# A nanobody against a bacterial nucleotidyltransferase domain

The nanobody covers a surface of the bacterial polymerase beta nucleotidyltransferase domain-containing protein where strands bearing aspartates lie between helices with exposed hydrophobic side chains. Nothing here is assayed: all structures and effects on binding are model predictions.

Target sequence: MISVSEGQLKIILDIIREFVPHCEVRAFGSRYKWTAKVYSDLDLSIEGEDKLDWTLMENIQEAFQESDLPFRVDILDWNAISPEFKKVIEQGYEVIYTA

Starting nanobody: EVQLLESGGGEVQPGGSLRLSCAASGFPISRMLMSWYRQAPGKQREWVSTILSRGSTYYAESVKGRFTISRDNAKNTLYLQMSSLRAEDTAVYYCAAENRFNGPGYDDDSEGEEYWGQGTLVTVKP

Numbering is sequential along each chain, not by an antibody scheme. Target residues are labelled as such; all others are the binder's. Each design modifies the running best, initially the starting nanobody.

## CDR1, CDR2 and the surface around target Phe85 and Asp74

Leu33 to Tyr comes with Leu52 to Phe. Both leucines rest against target Phe85, and Leu52 also meets target Asp43, Asp74 and Leu76. Together, the substitutions appear to disfavor predicted binding and are dropped. No reliable pose emerges; the larger rings may crowd this patch.

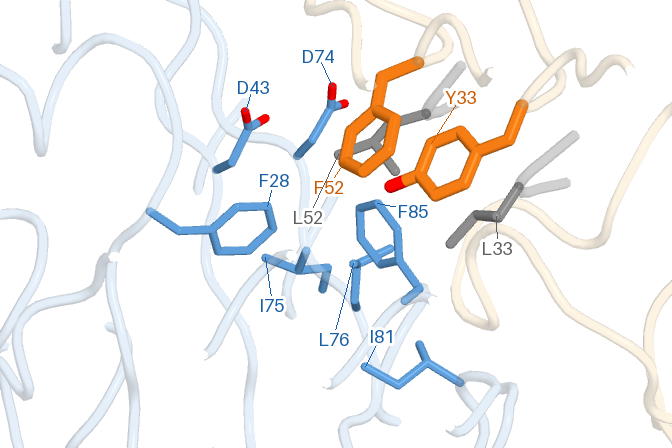
Leu33 to Tyr and Leu52 to Phe near target Leu76 and Phe85, with old side chains gray, new ones orange and target residues blue. Throughout, dashed lines are the polar contacts of just the one model drawn; the description keeps to bonds found in a majority of the models.

Leu52 to Gly removes the side chain spanning target Asp43, Asp74, Leu76 and Phe85. This variant is predicted to bind far worse and is discarded. Its placement is uncertain, but glycine probably leaves a cavity and loosens CDR2.

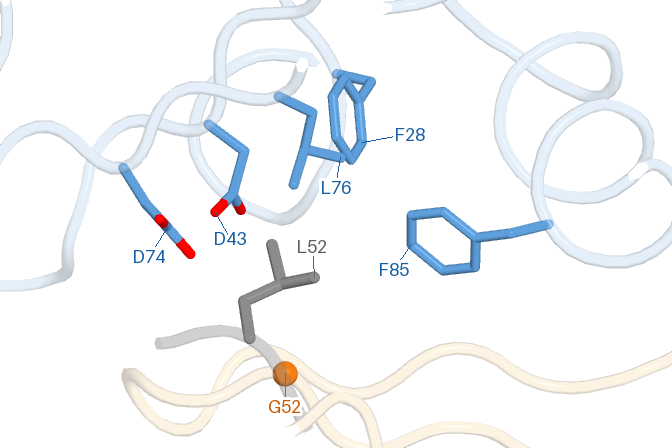
Leu52 to Gly near target Asp43, Leu76 and Phe85.

Thr50 to Glu changes another neighbor of target Phe85. Modelled binding is greatly diminished, so threonine stays. The binder finds no convincing pose, plausibly because burying a charge against an aromatic ring is costly.

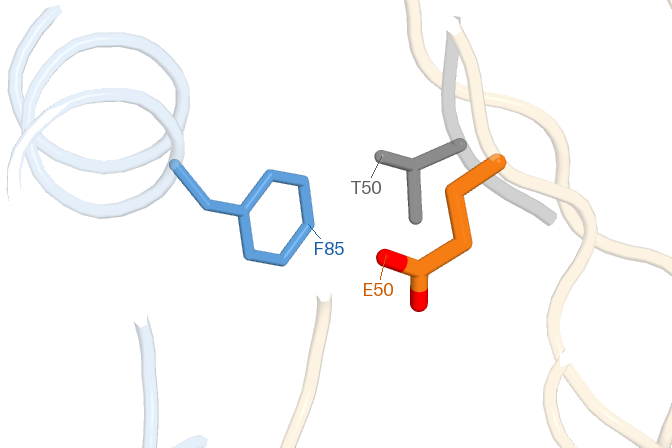
Thr50 to Glu beside target Phe85.

Ser53 to Arg replaces a residue whose backbone and side chain both hydrogen-bond to target Asp74. Predicted binding stays about level, and the running best is unchanged. Arginine trades those bonds for a salt bridge with target Glu58, while Arg100 loses a bond to target Ile75 and contact with target Leu76. Gains and losses may cancel.

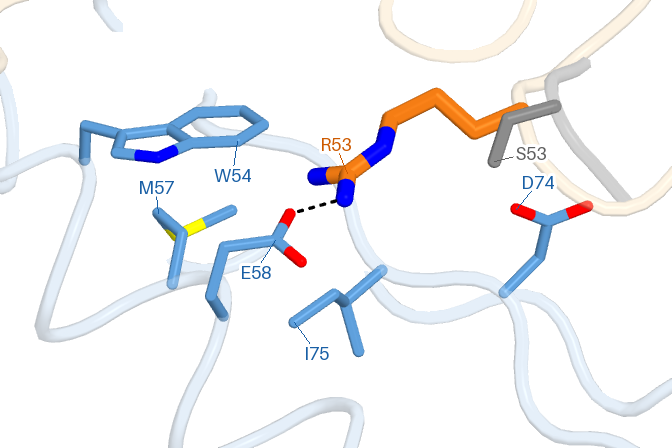
Ser53 to Arg with target Glu58 and Asp74.

## CDR2 and CDR3 along the target's strands

Arg100 to Pro, in CDR3, removes a salt bridge with target Asp74, hydrogen bonds to target Gln61 and Ile75, and a side chain lying against target Ile75 and Leu76. Taken on its own, it appears to favor predicted binding, and this becomes the running best. Pro100 touches target Leu76 and bonds backbone to backbone with target Asp77. Its ring may hold the loop in a shape suited to that pairing.

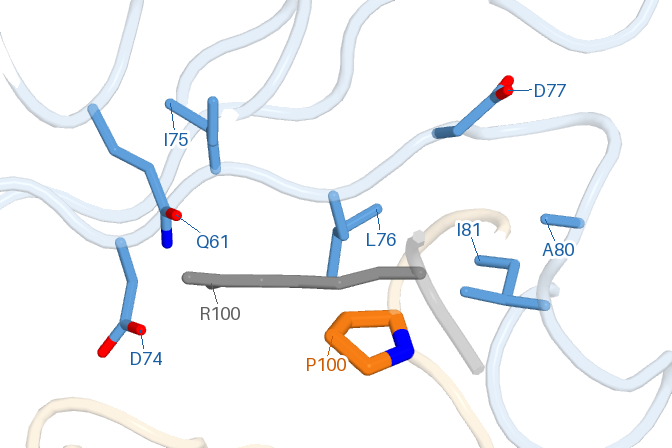
Arg100 to Pro with target Asp74, Leu76 and Asp77.

Arg54 to Phe comes with Phe101 to Trp. Arg54 lies against target Arg72 and Asp74, and Phe101 against target Trp54, Met57, Glu58 and Gln61. The variant is predicted to bind better, and both substitutions carry forward. Phe54 keeps a backbone bond to target Asp74 and adds target Asp41, Gln61 and Val73, while Trp101 reaches target Ile75. Broader packing is a likely reason, though neither substitution is tested alone.

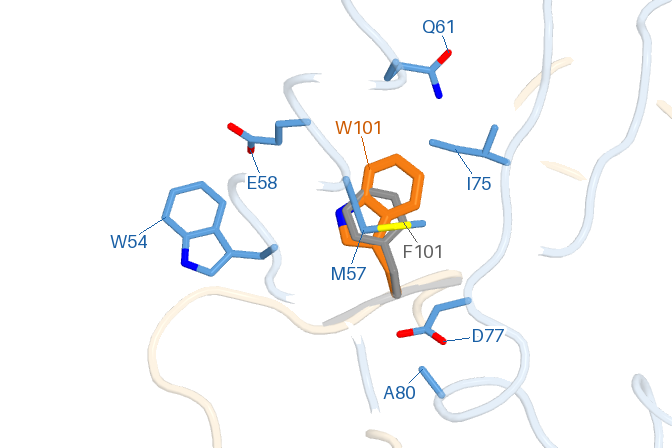
Phe101 to Trp among target Trp54, Met57 and Ile75.

Leu52 to Glu is paired with Pro100 to Leu. Leu52 now touches target Phe28, Asp43 and Phe85, and Pro100 bonds to the backbone of target Asp77. Computed binding is sharply diminished, and neither is kept. No dependable pose results. Glutamate may repel target Asp43, and leucine may relax the loop.

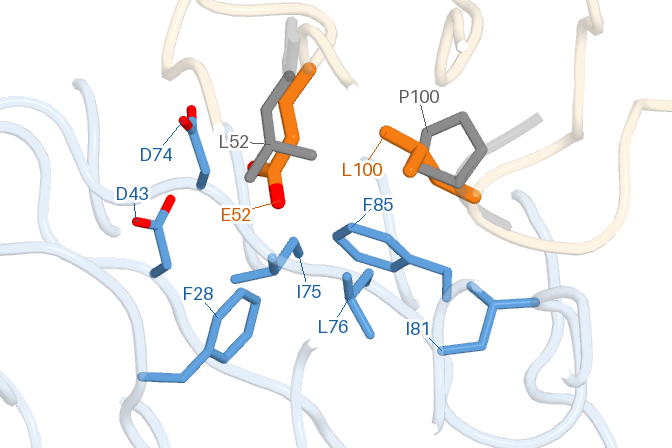
Leu52 to Glu and Pro100 to Leu with target Asp43, Leu76 and Phe85.

Phe54 to Ile accompanies Pro104 to Gly. Phe54 covers target Asp41, Gln61 and Arg72 through Asp74, while Pro104 leans on target Trp54. Predicted binding drops, and the pair is set aside. Ile54 contacts only target Arg72 and Asp74, and Gly104 just grazes target Trp54, so lost packing at either site could be responsible.

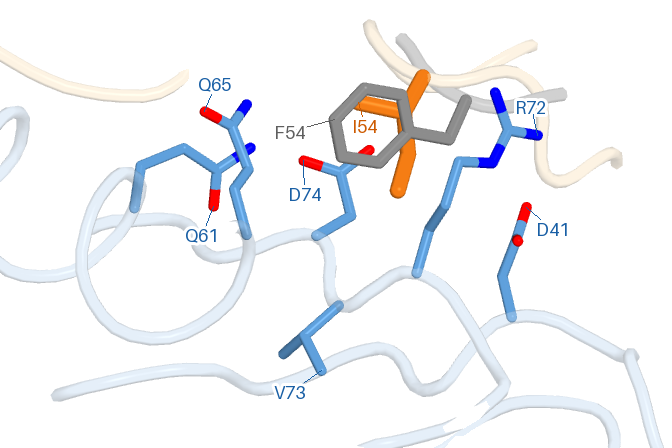
Phe54 to Ile with target Asp41, Arg72 and Asp74.

Thr50 to Asn puts an amide in place of the threonine against target Phe85. On its own, it appears to disfavor modelled binding and is not kept. Asn50 still meets that ring, but Leu52 loses target Phe28. As with glutamate, a more polar side chain seems ill-suited to this hydrophobic spot.

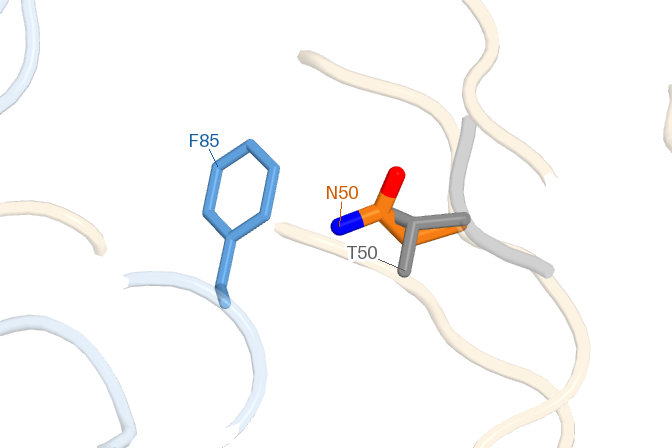
Thr50 to Asn beside target Phe85.

Pro100 to Ile alters the residue paired with the backbone of target Asp77. This variant is expected to bind far worse, so proline stays. Ile100 retains the bond and touches target Leu76, while Ser110 loses a backbone bond to target Lys51. These contacts hardly explain so large a fall, which suggests that proline's rigidity matters.

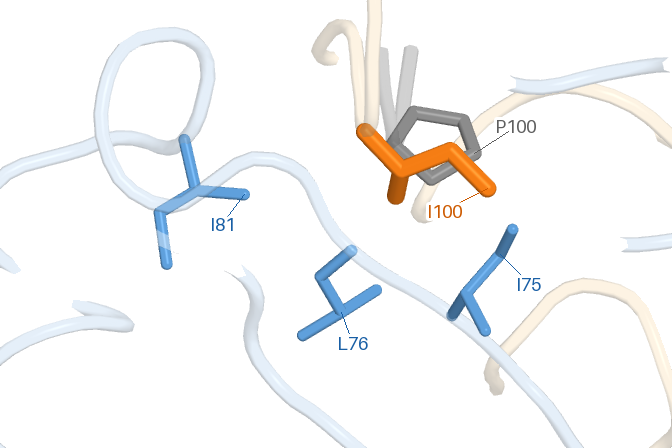
Pro100 to Ile with target Ile75, Leu76 and Ile81.

Phe54 to Tyr adds a hydroxyl to the ring over target Arg72 through Asp74, and Gly105 to Asn changes a residue skimming target Trp54. Predicted binding is roughly preserved, and the running best stands. Tyr54 keeps most of the packing and hydrogen-bonds to target Gln61 and Gln65; Asn105 makes no lasting contact. The new bonds may only replace bonds to water.

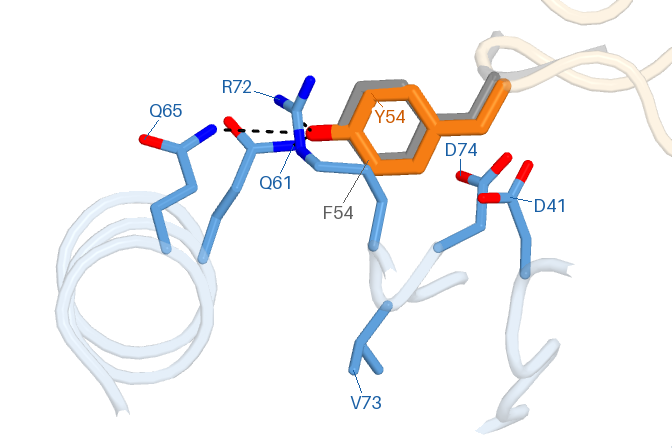
Phe54 to Tyr with target Gln61, Gln65 and Arg72.

## CDR3 near target Lys51

Asp108 to Asn neutralizes a residue with no stable target contact. Computed binding stays about level, and aspartate remains. Asn108 is equally unengaged, so this charge probably matters little.

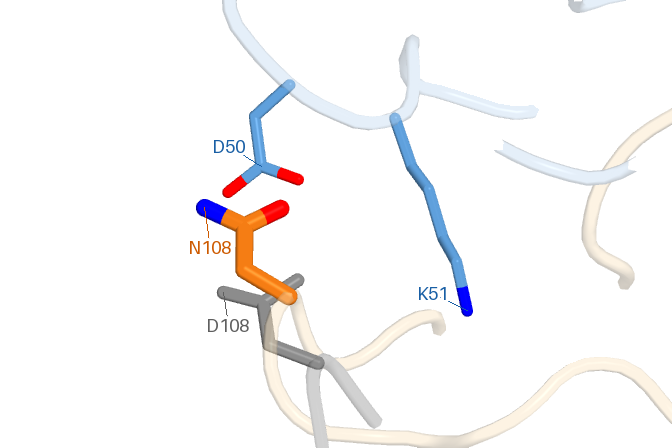
Asp108 to Asn with target Asp50 and Lys51.

Asn102 to Lys lengthens a side chain that touches target Lys51. Taken alone, it appears to favor predicted binding and joins the running best. Lys102 keeps that contact and adds target Ala80, although Ser110 loses its bond to target Lys51. Lysine's long hydrocarbon stem may supply useful packing despite the nearby like charge.

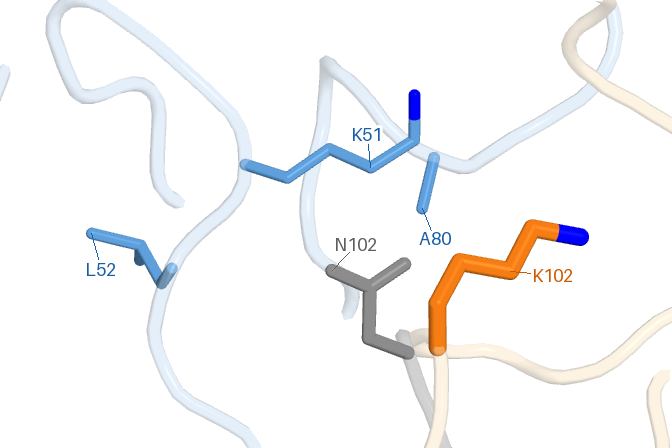
Asn102 to Lys with target Lys51, Leu52 and Ala80.

## The CDR2 core and the CDR3 rim

Leu52 to Val comes with Tyr58 to Ala. Both original residues touch target Phe28 and Phe85. Leu52 also meets target Asp43 and Asp74, while Tyr58 covers target Gly29 and Val88 and hydrogen-bonds to target Asp43. The variant is predicted to bind far worse and is dropped. It cannot be placed reliably; shrinking both side chains probably hollows out the core.

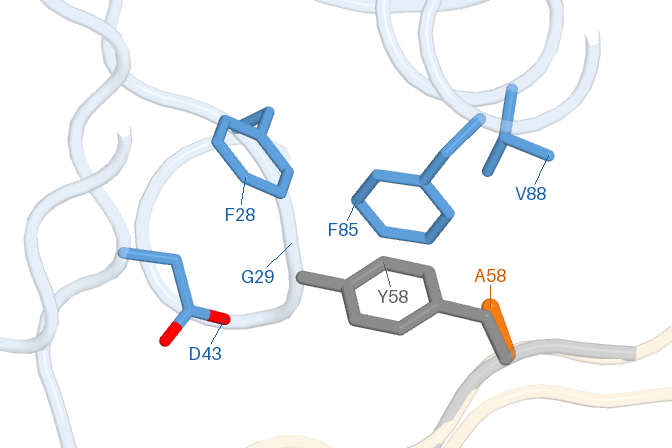
Tyr58 to Ala, laid onto the earlier design's pose, with target Phe28, Asp43 and Phe85.

Pro104 to Ile is combined with Glu111 to Met. Pro104 rests on target Trp54, and Glu111 touches target Asn79 and forms a salt bridge with target Lys86. Modelled binding is diminished, and neither is retained. Both new residues lack persistent contacts, and Glu114 comes close to the like charge of target Glu84. Any of these changes could contribute.

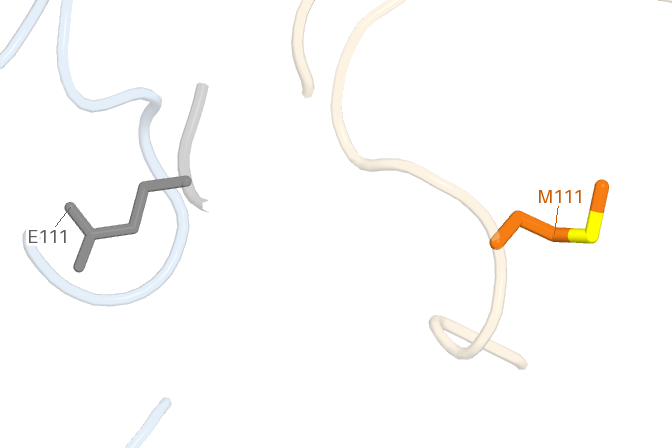
Glu111 to Met, with the old binder laid onto the new pose and no target residue near enough to draw.

Ser53 to Gln accompanies Lys102 to Gly. Ser53 bonds through its backbone to target Asp74, and Lys102 contacts target Lys51 and Ala80. Predicted binding holds about level, leaving the running best unchanged. Gln53 adds a hydrogen bond to target Gln61, while Gly102 only brushes the surface, so a gain may offset a loss.

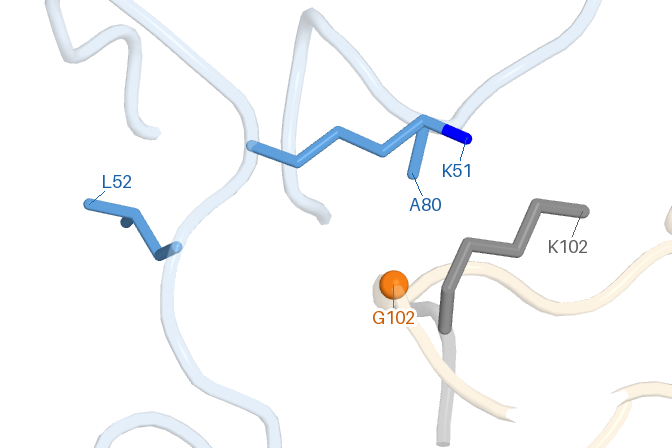
Lys102 to Gly with target Lys51, Leu52 and Ala80.

Ser53 to Arg returns alongside Glu111 to Asp. Ser53 has its backbone bond to target Asp74, and Glu111 meets target Asn79 and Lys86. Together, they appear to favor predicted binding, and both are kept. Arg53 retains the backbone bond, forms a salt bridge with target Asp74 and hydrogen-bonds to target Gln61. Asp111 pairs with target Lys51 instead of Lys86. With Arg100 gone, target Asp74 may be free to accept Arg53, although the benefit cannot be assigned to either substitution alone.

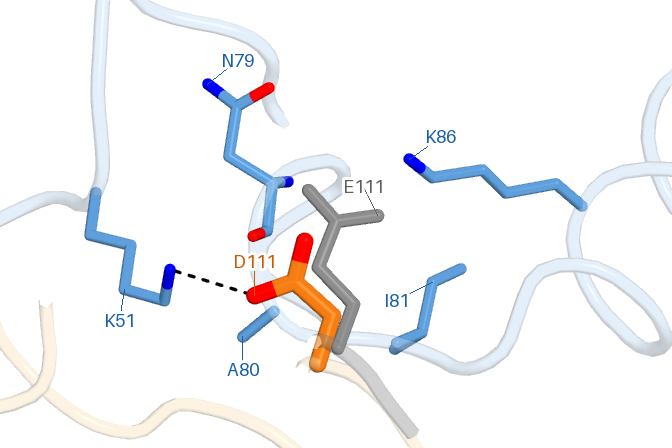
Glu111 to Asp with target Lys51, Asn79 and Lys86.

## The whole interface

The overall best design carries Ser53 to Arg, Arg54 to Phe, Arg100 to Pro, Phe101 to Trp, Asn102 to Lys and Glu111 to Asp. It is predicted to bind far better than the start, with a confidently modelled interface.

Final sequence: EVQLLESGGGEVQPGGSLRLSCAASGFPISRMLMSWYRQAPGKQREWVSTILRFGSTYYAESVKGRFTISRDNAKNTLYLQMSSLRAEDTAVYYCAAENPWKGPGYDDDSDGEEYWGQGTLVTVKP

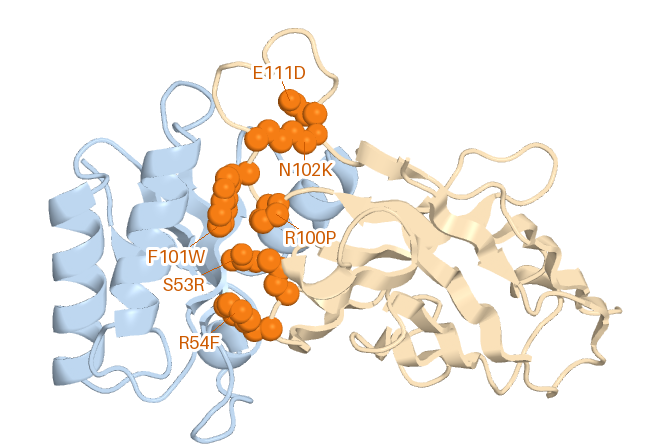
The final complex, with the target pale blue, the binder pale orange and substituted side chains as orange spheres.

The predictions favor a closely fitted core of Thr50, Leu52 and Tyr58 around target Phe85, with the tyrosine bonded to target Asp43. They favor proline at 100 beside target Asp77, an aromatic ring at 54 over target Arg72 through Asp74, and a large aromatic at 101 against target Trp54 and Met57. Lysine suits 102, and Arg53 and Asp111 are favored together, each facing an opposite charge.

They argue against more polar side chains at 50, removing the side chain at 52, and exchanging Pro100 for a branched hydrophobic residue. Designs that otherwise alter Leu52, trim Tyr58 or replace Pro104 are also predicted to bind worse, though those substitutions are seen only in pairs.